Biochemist: The starting design is a 92-residue minibinder against a TfoX N-terminal domain-containing protein from Saccharospirillum.

The target sequence is: MDKINRSRRIHYLLQFIPEDLTPQVGIYFGEHVVRVEGQLCLVVTLDGDVGIRATDPELEAKLLRTCGRRNWVAHGRVYEQWYLLPGDQALGQAPVTDWVRQSAEGSAALARREEARMRS

The binder starts as: NLAKLLLRFMKKIYRKYHKKFSKKTKRKLKKVYRKFTKAVKSGKLNEELFIEFMAQFVDILYDADDFDFDEVLPDLKKFFPQLQQFDNYTFQ

This is the structural model for those sequences.
């Protein structure tokens, strides 16, 4: 999948994240990512695979069941909290749309908790 | 030695693709290379700084309007797995 189609894919998935979280599309080692309050939650890899961050144990159990131990590998590192969707997984419907939203919400919650801890 | 591996990769990419780079892109890539070399020589390189230099180099290639980033994908896919053989990106 070329750069244009990888970019189109991340922007397509962006619509499933609540706008009030102000999600930001960016680049991380040439891979398209979404950040919510500075936390990465979503990636389209150089191969065009969709990766979702497991922000809580419930979401991780669901991702693990569908994806197996197919984790995101970037710049020589394995991201164990991140799961790559199967290549034939439908992206525009449940459960993927729910997982994308849950990951974004969970990432925002983690960012807020970390911010609150640094102030106390 | 990870520092030598990244230095060789930066040189290889520049040698392979330099005729396609604009003056602006060449300047940016050379600047990252010089700063990285200085960090290596000064002994100030750590895991976070190594990752930052590597990201800057790759992102310059991504952002270059004069260059098709997908041309470098095979090189990146060959390079990044080599880093997996180093625990904690040791530089010391």
């Amino acid at each position: 999948m070329d750069k244009i189609n990888r970019s189109r894919r991340i922007h397509y998935l962006l619509q499933f994240i609540p706008e009030d979280l102000t999600p930001q599309v960016g680049i991380y080692f040439g891979e398209h990512v979404v950040r919510v309050e500075g936390q990465l939650c979503l990636v389209v890899t150089l191969d065009g695979d969709v990766g979702i961050r497991a922000t809580d144990p419930e979401l991780e159990a669901k991702l693990l069941r569908t994806c197996g131990r197919r984790n995101w590998v970037a710049h020589g590192r394995v991201y164990e909290q991140w799961y790559l969707l199967p290549g034939d997984q439908a992206l525009g419907q449940a459960p993927v749309t729910d997982w994308v939203r849950q990951s974004a919400e969970g990432s925002a919650a983690l960012a807020r908790r970390e911010e609150a801890r640094m102030r106390s | 030695n990870l520092a030598k591996l990244l230095l060789r990769f930066m040189k290889k990419i520049y040698r392979k693709y330099h005729k396609k780079f604009s003056k602006k892109t060449k300047r940016k890539l050379k600047k990252v290379y010089r700063k990285f070399t200085k960090a290596v020589k000064s002994g100030k390189l750590n895991e976070e700084l190594f990752i930052e230099f590597m990201a800057q180099f790759v992102d310059i290639l991504y952002d270059a309007d004069d260059f098709d980033f997908d041309e470098v994908l095979p090189d990146l896919k060959k390079f990044f797995p080599q880093l997996q053989q180093f625990d904690n990106y040791t530089f010391q």

How does it sit?

Structural biologist: Mainly on its third and fourth helices. Nothing here is measured: structures and outcomes alike are computed predictions. From helix 3, I51, M54, A55 and V58 gather around the target's loop residue F29, while Y62 lies against the target's K3, I27, G30 and H32. From helix 4, L73 meets the target's L46, and F80 its H75. The binder's E47, D70 and K77 form salt bridges with the target's R77, R6 and D47, respectively. Each mutant is compared with the baseline, the best design so far.

Biochemist: With the edit F80->I, would the binder hold the target more or less tightly than the baseline does?

Structural biologist: Far less tightly, by prediction. F80 rests against the target's H75, and with isoleucine no reliable pose emerges. A shorter, branched side chain probably cannot replace that flat ring.

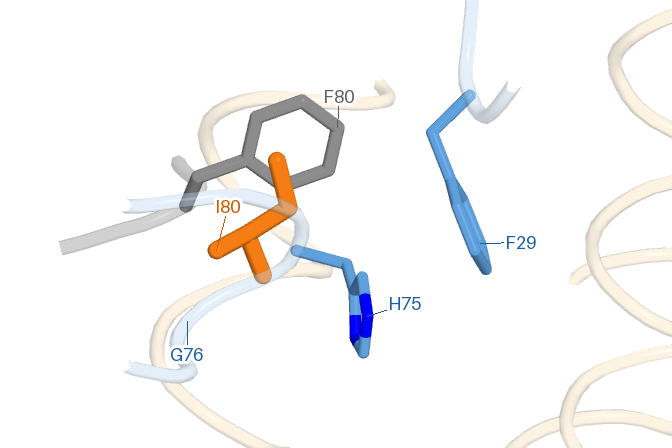
F80->I near the target's F29, H75 and G76, with the old side chain gray, the new one orange and target residues blue. The close-ups each come from a single predicted structure, whose polar contacts are dashed; the text goes by what most predictions agree on, which may be fewer bonds.

Biochemist: Does F80->H hurt binding?

Structural biologist: Yes, the predicted loss is large, and the binder's placement becomes uncertain. Histidine keeps a ring but is smaller and more polar, so aromaticity alone seems insufficient beside the target's H75.

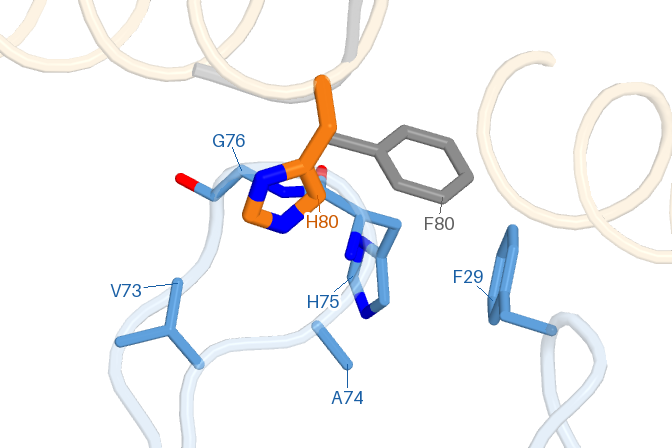
F80->H with the target's F29, V73, H75 and G76.

Biochemist: Is the Y62->Q mutant a better binder than the baseline?

Structural biologist: No, it is predicted to be much poorer. Besides its broad packing, Y62 hydrogen-bonds to the target's H32 and, through a backbone interaction, to its K3. The mutant has no convincing pose. Glutamine can form hydrogen bonds, but presumably cannot cover the same surface.

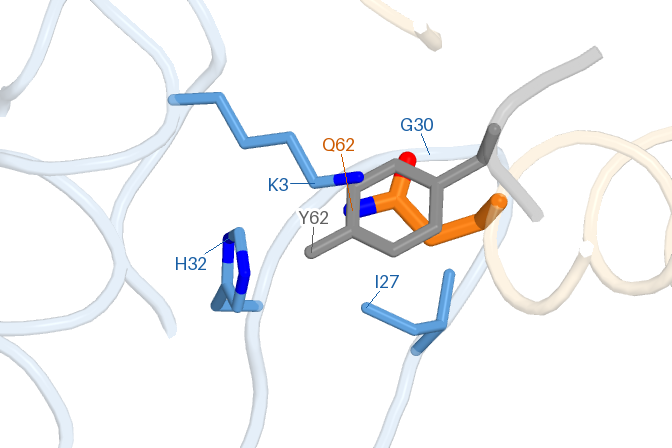
Y62->Q with the target's K3, I27, G30 and H32.

Biochemist: Could D59->N weaken the interaction?

Structural biologist: Unlikely; it is expected to strengthen it, and this mutant becomes the baseline. Both side chains only graze the target's I27, F29 and G30 from helix 3, so no new contact there explains the gain. Perhaps a neutral amide is easier than a charge to hold beside that largely nonpolar patch.

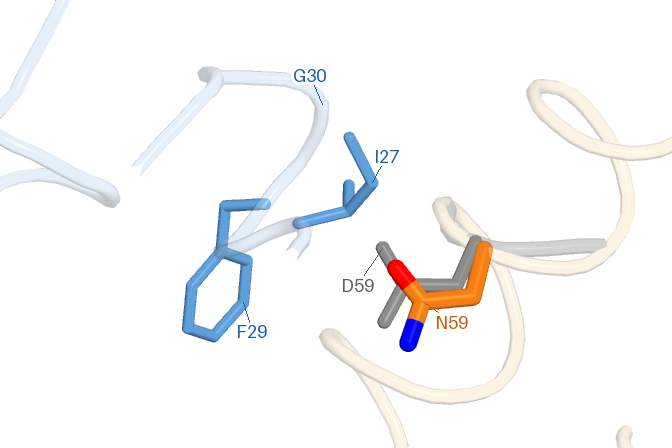
D59->N beside the target's I27, F29 and G30.

Biochemist: What's the verdict on V58->F?

Structural biologist: Unfavorable, with weaker predicted binding. Like valine, the new ring contacts the target's F29. However, the binder's F80, which also reaches F29 in this baseline, loses that contact, and its D70 stops packing against the target's D2. The extra bulk may push the interface out of alignment.

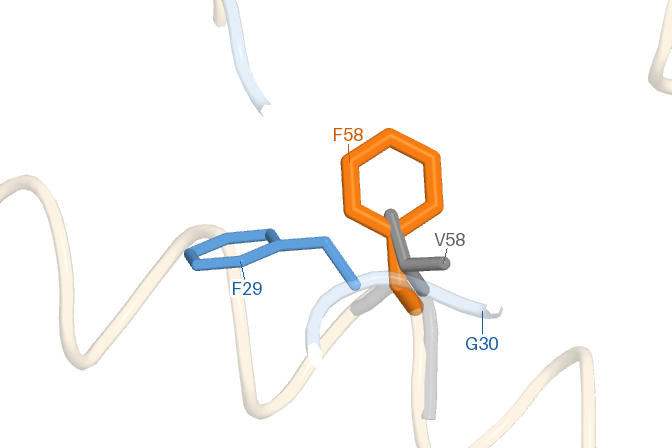
V58->F next to the target's F29 and G30.

Biochemist: Would F80->N bind better or worse than the baseline?

Structural biologist: Worse, in the prediction. Where phenylalanine packs against the target's F29 and H75, asparagine merely brushes H75 and G76. The binder's L83 now leans on H75, apparently without making up for the missing ring.

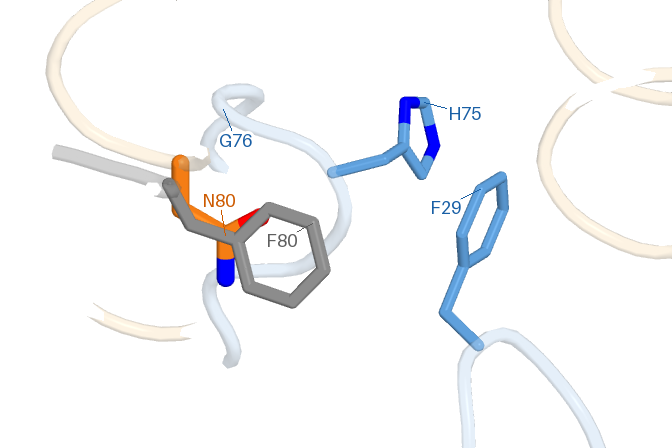
F80->N with the target's F29, H75 and G76.

Biochemist: Does F80->L hurt?

Structural biologist: Yes, predicted binding falls sharply, and no dependable pose remains. Leucine is hydrophobic, so the space between the target's F29 and H75 seems to require a particular shape as well.

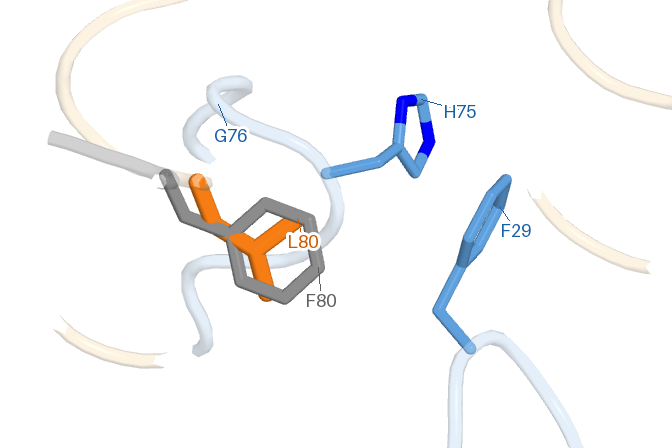
F80->L near the target's F29, H75 and G76.

Biochemist: Does L83->H make a better binder?

Structural biologist: No, a far poorer one is predicted, with no well-defined placement. L83, on helix 4, makes only glancing contact with the target's H75 and G76, which hardly accounts for so large an effect. It might support the binder's own packing near F80.

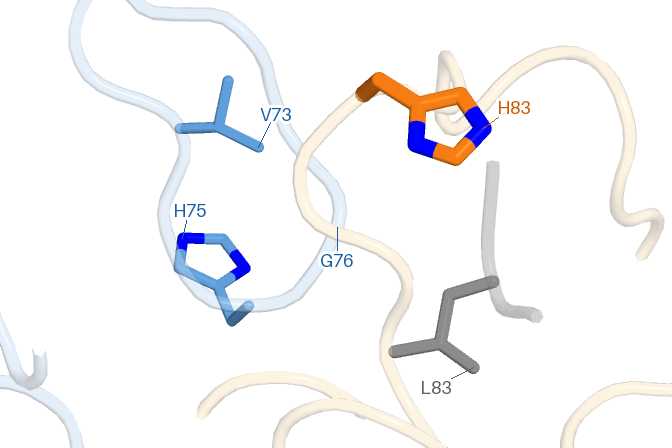
L83->H, laid onto the earlier design's pose, with the target's V73, H75 and G76.

Biochemist: Could F80->K weaken the interaction?

Structural biologist: Yes, it likely weakens it greatly, and the prediction settles on no trustworthy pose. A flexible, charged chain is probably a poor substitute for a rigid ring against the target's F29 and H75.

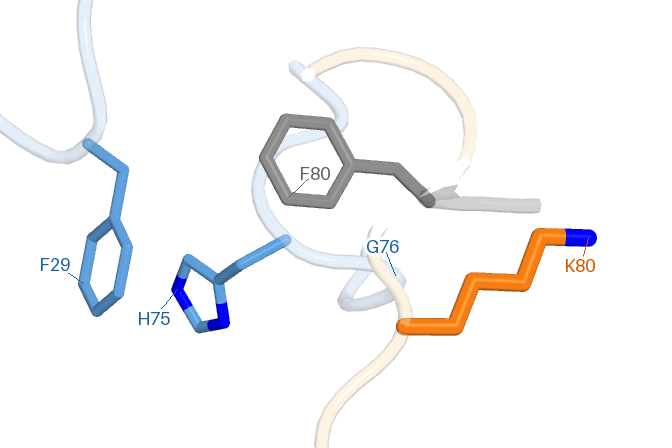
F80->K near the target's F29, H75 and G76.

Biochemist: What's the verdict on E47->K?

Structural biologist: Indifferent: no real change is predicted, so the baseline stands. E47, on helix 3, packs against and charge-pairs with the target's R77, whereas lysine finds no lasting partner. The binder's I51 also loses contact with the target's H75. That even a charge reversal is tolerated suggests this salt bridge contributes little.

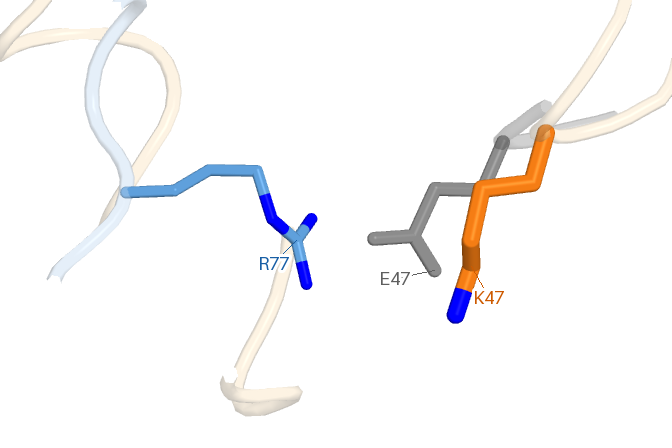
E47->K with the target's R77.

Biochemist: Would F80->Q be better or worse?

Structural biologist: Predicted binding is worse. Glutamine gives up the ring's packing on the target's F29 and H75, and just skims V73, H75 and G76. The binder's M54 and L83 pick up contact with H75, while its D70 loses the target's D2. Both amides cost less than the other replacements, possibly because neighbors partly fill in, but neither matches phenylalanine.

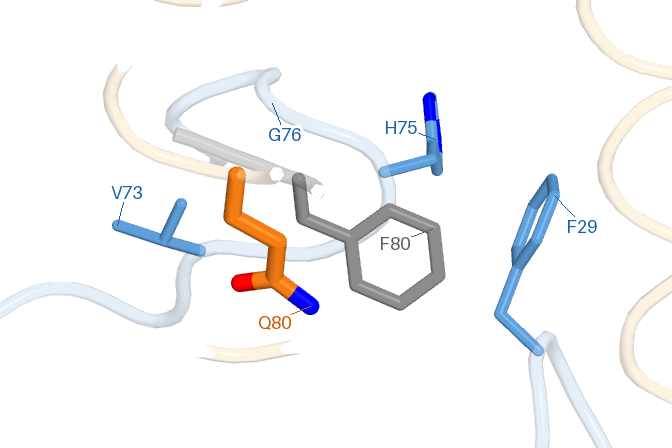
F80->Q with the target's F29, V73, H75 and G76.

Biochemist: Does E47->P hurt binding?

Structural biologist: No, predicted binding is essentially unchanged, and the baseline keeps its glutamate. Proline abandons the salt bridge to the target's R77 and makes no stable contact of its own, again suggesting that the pairing is dispensable.

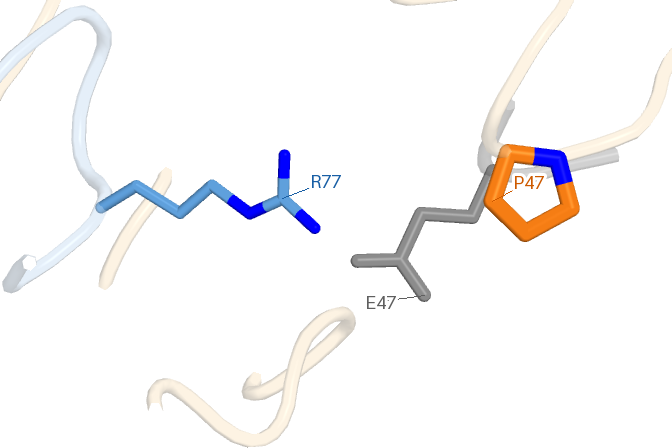
E47->P with the target's R77.

Biochemist: Is T90->V an improvement on the baseline?

Structural biologist: No, they are computed to be on par, so threonine stays. In a loop near the binder's C-terminus, T90 lies against the target's V78 and E80, while valine has no persistent contact. Those interactions appear to matter little.

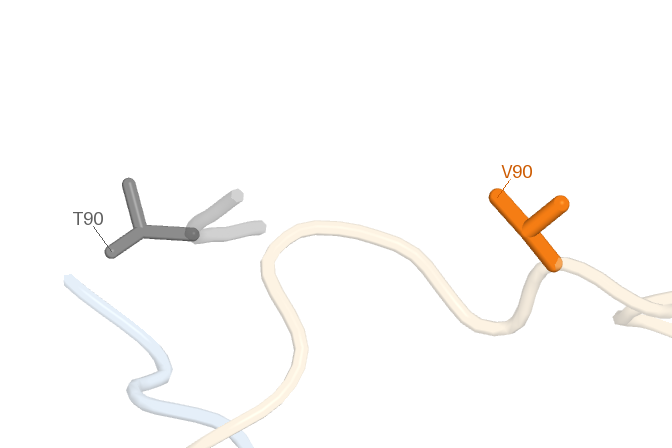
T90->V, with the old binder laid onto the new pose and no target residue close enough to draw.

Biochemist: Could L73->I weaken the interaction?

Structural biologist: Unlikely; it should strengthen it, according to the prediction, and it joins N59 in the baseline. Both isomers pack against the target's L46, and the binder's I51 loses its contact with the target's H75, so the contacts don't explain the gain. Branching closer to the backbone may simply fit L46 better.

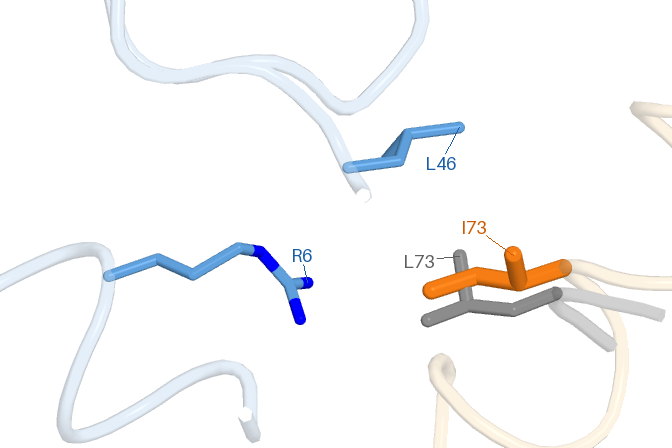
L73->I with the target's R6 and L46.

Biochemist: What's the verdict on A55->N?

Structural biologist: Favorable: binding is predicted to be stronger, and the edit is carried forward. Alanine only packs against the target's F29. Asparagine keeps that contact and adds a hydrogen bond to the F29 backbone, while the binder's I51 regains the target's H75. The amide plausibly helps pin helix 3 to this loop.

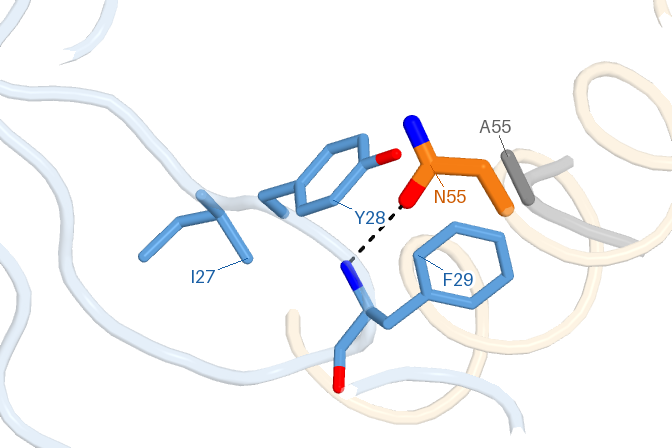
A55->N with the target's I27, Y28 and F29.

Biochemist: Would L83->S bind better or worse than that baseline?

Structural biologist: Far worse, as modelled. Leucine lightly touches the target's H75 and serine lightly touches its G76, a change too small to explain the loss. Since histidine also fares badly here, leucine's nonpolar bulk may help hold this end of helix 4 in place.

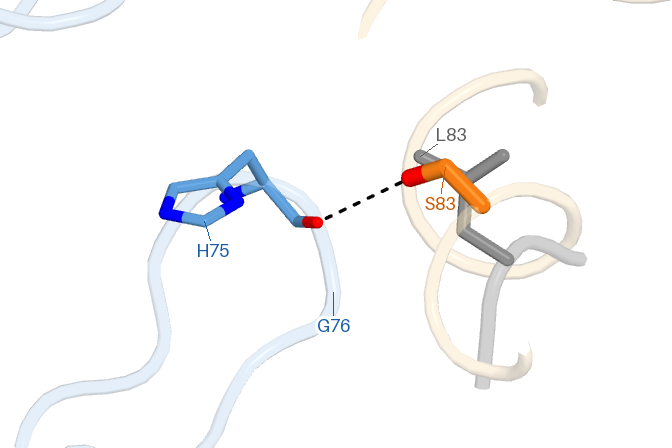
L83->S with the target's H75 and G76.

Biochemist: Which design comes out best overall?

Structural biologist: The one combining D59->N, L73->I and A55->N. It is predicted to bind far better than the start, with a confidently modelled interface in which N59 now packs against the target's I27.

Its sequence is: NLAKLLLRFMKKIYRKYHKKFSKKTKRKLKKVYRKFTKAVKSGKLNEELFIEFMNQFVNILYDADDFDFDEVIPDLKKFFPQLQQFDNYTFQ

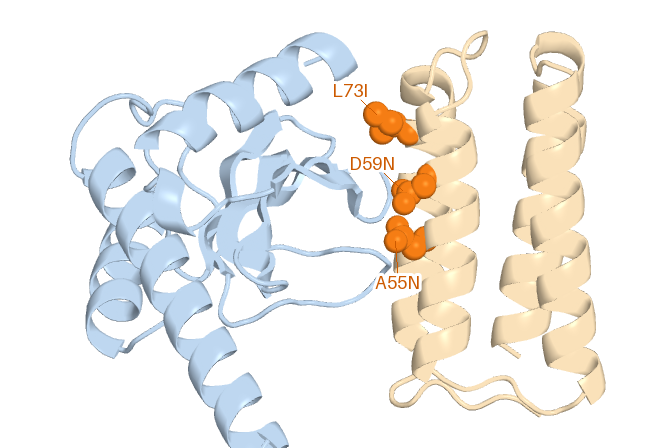
The whole final complex, with the target pale blue, the binder pale orange and the side chains that differ from the start as orange spheres.

Biochemist: So what does this target want from a binder?

Structural biologist: The predictions favor two aromatic anchors: phenylalanine at binder position 80, against the target's F29 and H75, and tyrosine at 62, across its K3, I27, G30 and H32. Around the target's F29, they favor compact valine at 58, asparagine at 55 to bond with the backbone, and neutral asparagine at 59. Isoleucine at 73 suits the target's L46, and leucine at 83 is worth keeping despite its light contact.

The binder's I51, M54, F69 and Q84 add packing, and its D70 and K77 pair with the target's R6 and D47, though no mutant tests these directly. Positions 47 and 90 tolerate the changes tried. The predictions argue against replacing either aromatic anchor, crowding 58 with a ring, restoring the negative charge at 59, or putting a polar side chain at 83.